Student: Which surface does this antibody Fv cover on its target, a bacterial BFD-like [2Fe-2S]-binding domain-containing protein?

The target sequence: MLVCDCNDVMYDVIKEAVKKHGNNQEAIMEETEAGTVCECCLEVECDKVDLPLPLAIEKALEELAKT

The starting design: VH: EVQLVESGGGLVQPGGSLRLSCAASGFTFRIADIHWVRQAPGKGLEWVASIWIYTGNTYYADSVKGRFTISADTSKNTAYLQMNSLRAEDTAVYYCARDGYYRGGYYFNTLAYWGQGTLVTVSS VL: DIQMTQSPSSLSASVGDRVTITCRASQSKYNFVAWYQQKPGKAPKLLIYSASKRASGVPSRFSGSRSGTDFTLTISSLQPEDFATYYCQQDYGGIFTFGQGTKVEIK

In silico complex, binder last:
């Protein structure tokens, strides 16, 4: 699942960053480069990616809660 | 329902120690960010410490580094603030707070859930 | 050494007034600024997150904006329940910093 188009950031990369940083969106962006060049994926309504960054962080947290 | 309940406040002498507790319920504790924020009487809010419970990573305000330790016990769904070498300026109401993430809500980097606070008085 | 300089420290206003409160961040890379309302004896309540987005249940008269390192909370038409103290807050590098607060009082 594509999270950031400009830096080609996939969901699995976001999931690993969430394990390290929790929901610290700044730290996740700095580690993964998601949303650091183009800003569309920072918005829940972005239609240029499969899973905008806020939703990717939510999905990762929910998956961690289930394990 | 997210619930945070602080306890352990009281009167302590300068140089003394005190441990605060934050009992948590209504969410999965082991994957939570927990914060301590204090407010001196008649003053503003001051962030104190944070913990990402999953890894145990911690962050501290410069004003408390080396004196305060934040921790969590997942078997008890409780976060702690160990306060050592207390000073008069540490007198405050201490709040436990959680970040603003909730299922369907995306208030990351915020403090959306707060306890009622517990008073710490450091008197000389 | 991130600082949030909030102004004014207090203001007096009447019901129906437009109120503007400003925070200046000494450094700001992203829009990770929040605004809180606090009434005496109560914990703070989140109003605005990500500089400009309202938290659930917050009335539409509250709005936030950003210009560079200046962040603004606006109450478009002050109501009786809005007399409170307001704080801005930034998360920068995992460090949370609050402004000094702005007390909004009845004129």
């Amino acid at each position: 699942m594509l999270v950031c188009d400009c830096n080609d950031v996939m969901y699995d990369v976001i999931k690993e960053a969430v394990k390290k940083h929790g929901n610290n969106q700044e730290a996740i962006m700095e580690e993964t480069e998601a949303g650091t060049v183009c800003e569309c994926c920072l918005e829940v309504e972005c239609d240029k990616v499969d899973l905008p960054l806020p939703l990717a962080i939510e999905k990762a947290l929910e998956e961690l809660a289930k394990t | 329902e997210v619930q945070l309940v602080e306890s352990g406040g009281g009167l302590v002498q300068p140089g003394g120690s005190l441990r605060l507790s934050c009992a948590a319920s209504g969410f999965t504790f082991r994957i939570a960010d927990i914060h301590w924020v204090r407010q001196a009487p008649g003053k503003g809010l001051e962030w104190v410490a944070s913990i990402w419970i999953y890894t145990g990573n911690t962050y501290y305000a410069d004003s408390v580094k080396g004196r305060f330790t934040i921790s969590a016990d997942t078997s008890k769904n409780t976060a702690y603030l160990q306060m050592n070498s207390l000073r008069a300026e540490d007198t405050a109401v201490y709040y436990c707070a959680r970040d603003g993430y909730y299922r369907g809500g995306y208030y990351f980097n915020t403090l959306a859930y707060w306890g009622q606070g517990t008073l710490v008085t450091v008197s000389s | 050494d991130i600082q949030m300089t909030q102004s004014p420290s207090s203001l007096s206003a009447s019901v129906g007034d437009r109120v503007t409160i400003t925070c200046r961040a000494s450094q700001s890379k992203y829009n990770f600024v929040a605004w809180y309302q606090q009434k005496p004896g109560k914990a703070p309540k989140l109003l605005i997150y990500s500089a400009s987005k309202r938290a659930s249940g917050v009335p539409s008269r509250f709005s936030g904006s950003r210009s560079g390192t200046d962040f603004t909370l606006t109450i478009s038409s002050l109501q009786p329940e809005d007399f409170a103290t307001y704080y801005c807050q930034q998360d920068y590098g995992g460090i949370f910093t609050f402004g000094q607060g702005t007390k909004v009082e009845i004129k």

Tutor: A mostly helical surface mixing hydrophobic patches with glutamates. VH covers K19 to Q25 and much of P54 to T67, while VL lies against Q25, E26, M29 and E30. Every structure and outcome here is a prediction from a modeled interface, not a measurement. Binder residues carry VH or VL, the rest are the target's, and numbering is sequential along each chain. The template is the best design so far.

Student: After VH R103K, how well does this binder bind?

Tutor: Probably far less well, so the template stays. VH R103, in CDR-H3, only grazes E58, and lysine keeps its charge. The variant has no reliable pose, and that faint contact doesn't explain the drop.

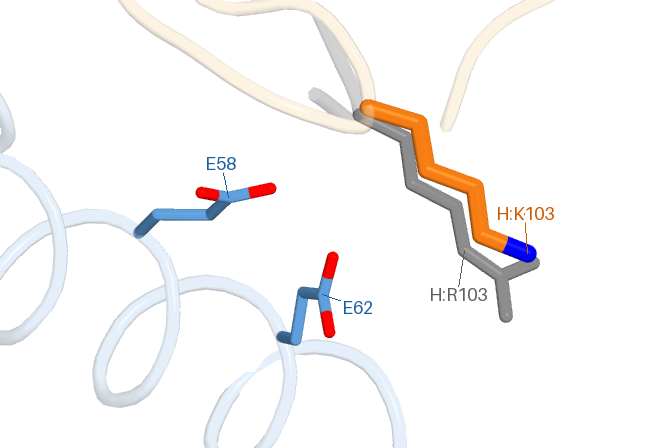
VH R103K near E58 and E62, with the old side chain gray, the new one orange and target residues blue. These views use one predicted model apiece and draw its polar contacts as dashes; the text counts only contacts that most of the models share.

Student: If the binder carried VH W52V + VL Y30N, would binding get stronger?

Tutor: No, it is predicted to weaken. VH W52 in CDR-H2 rests on H21 and G22 and hydrogen-bonds to the K19 backbone. VL Y30 in CDR-L1 covers E26, M29 and E30, hydrogen-bonding to E30. Smaller side chains plausibly give up that coverage, but the variant cannot be placed confidently, and neither mutation can be blamed alone.

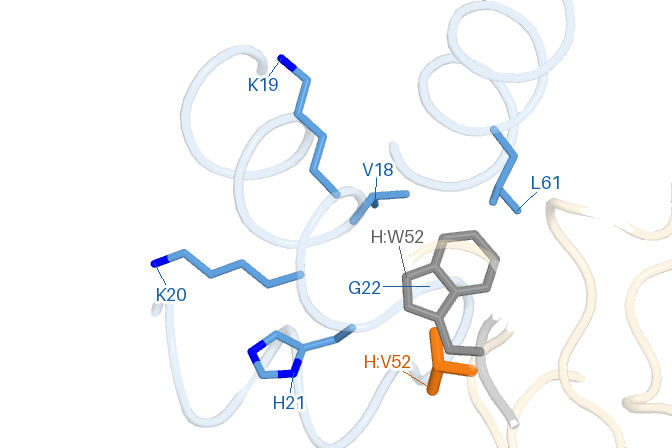
VH W52V beside V18 to G22 and L61.

Student: What is the expected outcome of VH T55A relative to the template?

Tutor: Likely much impaired. VH T55 in CDR-H2 merely brushes K19 and K20. Alanine removes its hydroxyl and branching, but without a dependable pose the cause remains unclear.

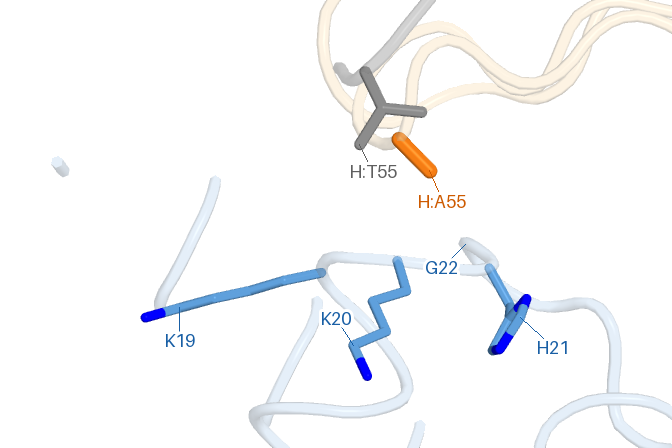
VH T55A, laid onto the template's pose, near K19 to G22.

Student: Where does the VL D91Q variant land relative to the template?

Tutor: Above it in the predictions, so it becomes the template. VL D91 in CDR-L3 holds a negative charge close to E26. Neutral glutamine only skims N24 and E26, suggesting that the gain comes from relieving repulsion.

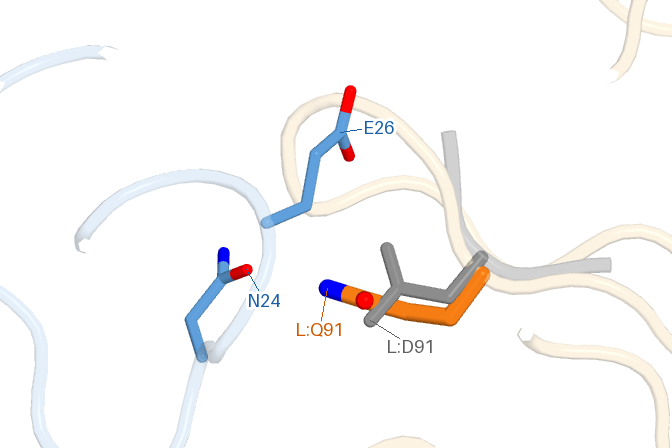
VL D91Q near N24 and E26.

Student: Does VH Y101K make this a weaker binder?

Tutor: Yes, it is predicted to be weaker. The VH Y101 ring in CDR-H3 lies against E58 and L61, whereas lysine finds no lasting contact. A positive charge near a glutamate apparently cannot replace that packing.

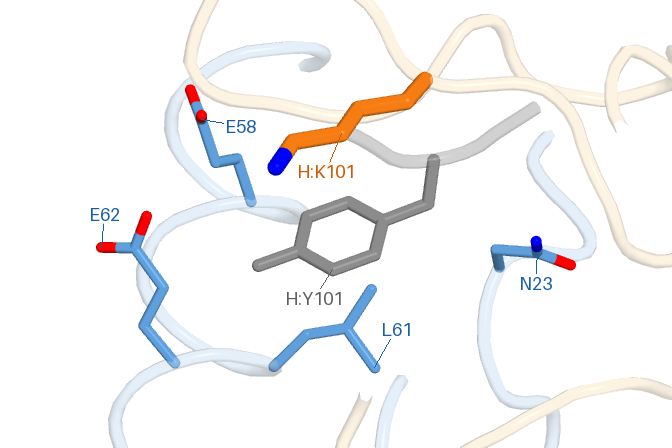
VH Y101K with N23, E58, L61 and E62.

Student: After VH R30N + VH D99L, how well does it bind?

Tutor: Probably about as well as before, and the template stays. In CDR-H1, VH R30 hydrogen-bonds to the backbone of L64, A65 and T67, while asparagine just grazes A65. In CDR-H3, leucine loses VH D99's hydrogen bond and packing with N23. The pose shifts: VH W52 loses its K19 bond and CDR-H1 loses packing on L64 and A65, but VH D33 and VH W52 settle against N23, which may compensate.

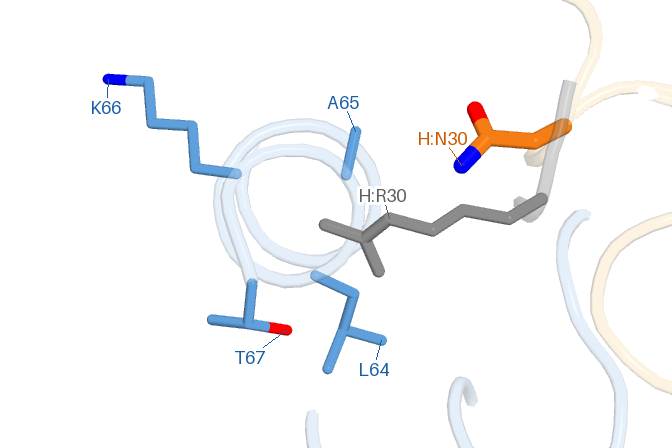
VH R30N beside L64 to T67.

Student: With VH Y54M + VH Y102S, would binding get stronger?

Tutor: No, it is expected to weaken instead. VH Y54 in CDR-H2 contacts K19 and L64; methionine contacts V18, L61 and L64. VH position 102 in CDR-H3 hardly reaches E58 either way. Despite some new packing elsewhere, CDR-H1 loses contacts with L64, A65 and T67. That may contribute, though the two mutations' effects cannot be separated.

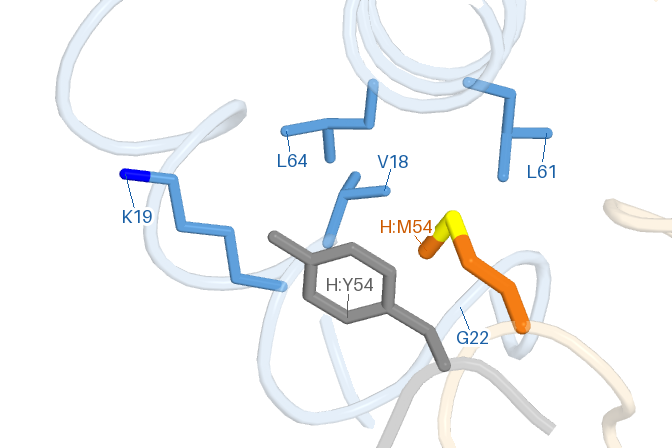
VH Y54M among V18, K19, G22, L61 and L64.

Student: What should I expect from VL G93N?

Tutor: Likely comparable binding, so it isn't kept. VL G93 in CDR-L3 makes a backbone hydrogen bond to E26, while asparagine only brushes N24 and E26. New packing of VH F108 against E58 may offset the loss.

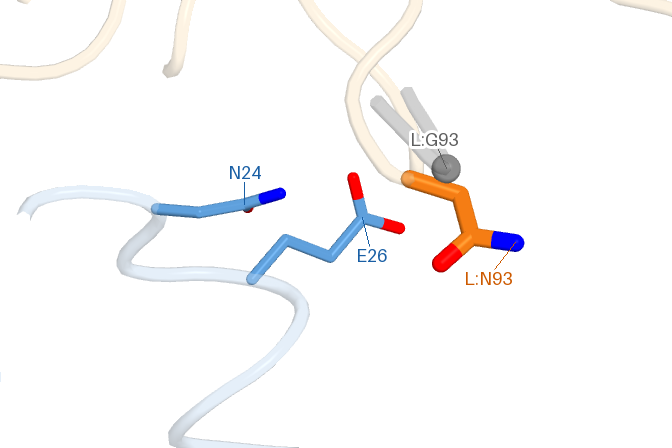
VL G93N near N24 and E26.

Student: Where does VH D33W land?

Tutor: Above the template in predicted binding, and it is carried forward alongside VL D91Q. VH D33 in CDR-H1 scarcely reaches N23. Tryptophan lies against H21 and hydrogen-bonds to its backbone, and VH N109 gains a hydrogen bond to N24. The large ring, with its NH donor, seems to fill underused space.

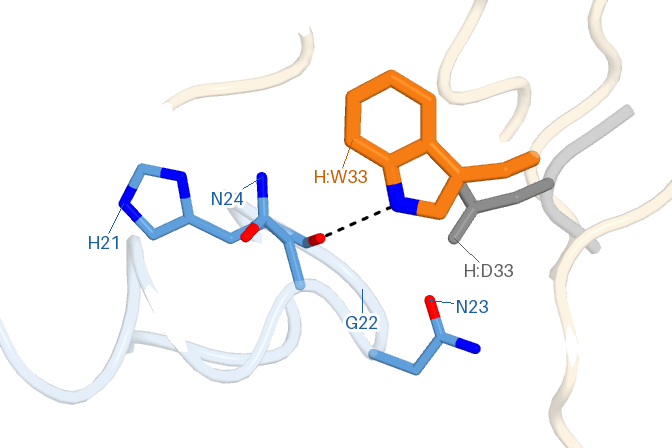
VH D33W beside H21 to N24.

Student: Does VH T28N weaken the binder?

Tutor: No, predicted binding is about unchanged, and the template stays. Either small polar residue at this CDR-H1 position only skims A65. VH R30 loses its bond to the A65 backbone, apparently at little cost.

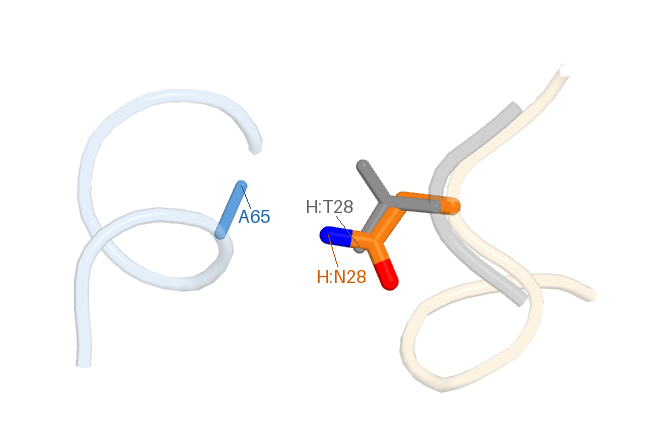
VH T28N near A65.

Student: How well does it bind after VH N109D?

Tutor: Probably about as well, so asparagine stays. VH N109 in CDR-H3 hydrogen-bonds to N24 and the Q25 backbone; aspartate holds no stable contact. VH D99 and VH Y106 also lose some packing, but new hydrogen bonds, from VH Y101 to E58 and from the VH Y106 backbone to N23, may balance this.

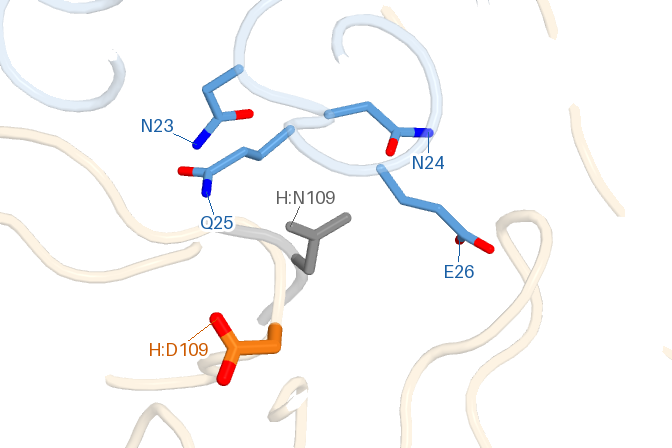
VH N109D beside N23 to E26.

Student: If it carried VH R30Y + VH Y106R, would binding strengthen?

Tutor: No, the prediction is weaker binding. Tyrosine at VH position 30 keeps the bond to the A65 backbone but not those to L64 and T67. VH Y106 in CDR-H3 spans V44, P54, L55 and E58 and hydrogen-bonds to E58; arginine retains only V44. It probably suits this largely nonpolar patch poorly, though either mutation could contribute.

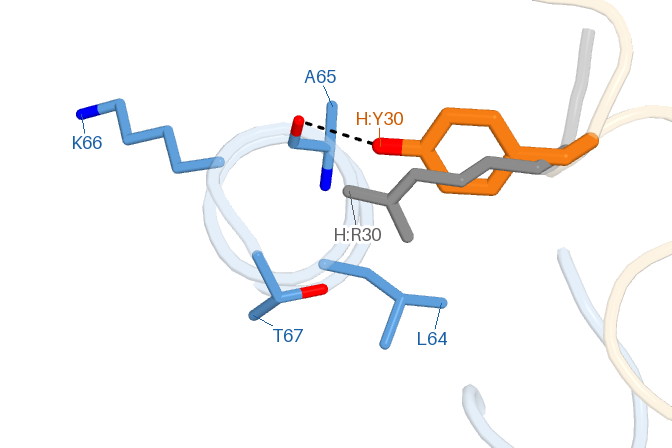
VH R30Y beside L64 to T67.

Student: What is the expected outcome of VH R103K + VH G105N?

Tutor: Likely improved, and both join the template. Neither CDR-H3 position does much directly: lysine grazes E58 and E62 as arginine does, and VH position 105 has no persistent contact before or after. Elsewhere, VH Y101 gains a hydrogen bond to E58, VH N109 gains one to the E26 backbone, and VL K29 gains packing against E30. The loop may settle differently. VH R103K alone fares far worse in the starting design, but the template has changed too, so VH G105N cannot take sole credit.

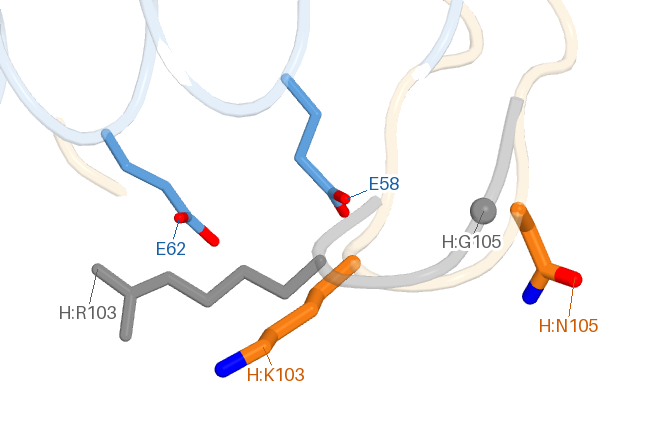
VH R103K + VH G105N near E58 and E62.

Student: Where does VH Y106H land?

Tutor: Below the template, by prediction. Histidine keeps the E58 hydrogen bond and the P54 contact but loses packing against V44, L55 and E58, while VL Y30 loses T36. This suggests that tyrosine's larger ring matters beyond its hydrogen bond.

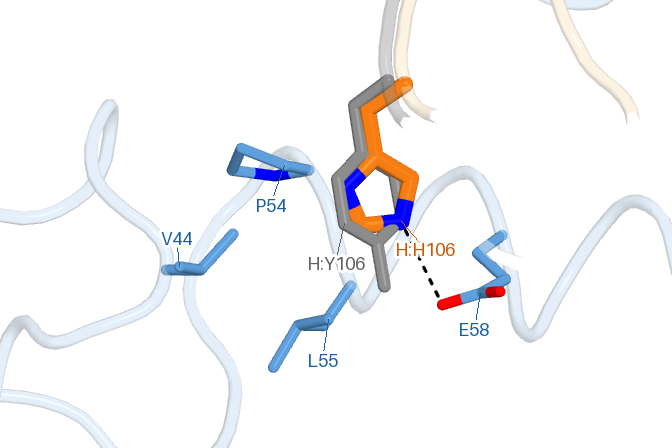
VH Y106H among V44, P54, L55 and E58.

Student: Does VL Q91S make it a weaker binder?

Tutor: No, modeled binding is about the same, and glutamine stays. Serine only brushes E26; VL G93 loses its backbone bond to N24, while VH W33 gains packing there. Two neutral residues faring alike fits the idea that removing the negative charge is what counts.

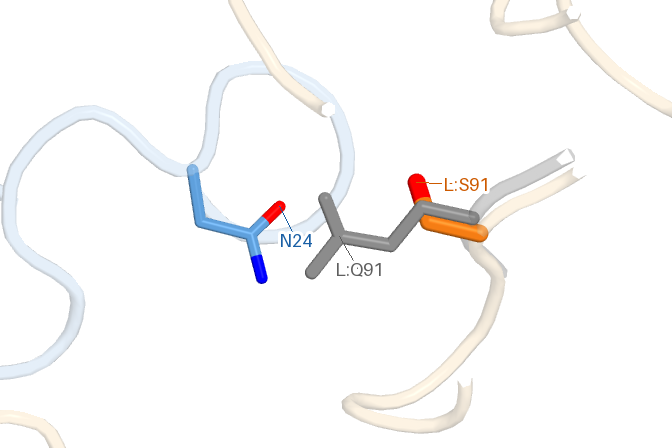
VL Q91S near N24.

Student: Which design is best overall?

Tutor: The one carrying VH D33W + VH R103K + VH G105N + VL D91Q. It is predicted to bind far better than the start, with a confidently modeled interface.

Its sequence: VH: EVQLVESGGGLVQPGGSLRLSCAASGFTFRIAWIHWVRQAPGKGLEWVASIWIYTGNTYYADSVKGRFTISADTSKNTAYLQMNSLRAEDTAVYYCARDGYYKGNYYFNTLAYWGQGTLVTVSS VL: DIQMTQSPSSLSASVGDRVTITCRASQSKYNFVAWYQQKPGKAPKLLIYSASKRASGVPSRFSGSRSGTDFTLTISSLQPEDFATYYCQQQYGGIFTFGQGTKVEIK

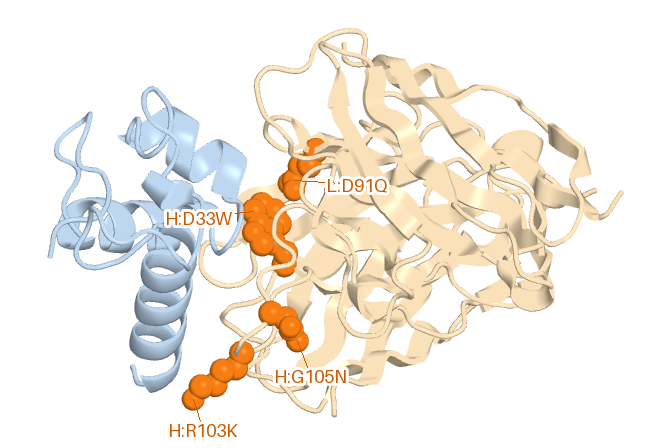
The final complex, with the target pale blue, the binder pale orange and side chains that differ from the start as orange spheres.

Student: So what does this target want from a binder?

Tutor: The predictions favor broad aromatic side chains that also hydrogen-bond: VH W33 at H21, VH Y101 at E58 and L61, and VH Y106 across V44, P54, L55 and E58. VH W52, VH Y54 and VL Y30 look worth keeping, though that evidence comes from paired mutations. VH F108 and VL F32 add packing, and VL K29 and VL K53 form salt bridges with E30 and E43, all untested by mutation. Near E26, a neutral polar residue is favored at VL position 91. VH T55 is best retained, and VH K103 is favored only in the company of VH N105 and the other kept mutations. The predictions argue against placing an acid at VL position 91, shrinking the contacting aromatics, or trading them for positive charges simply because glutamates are nearby.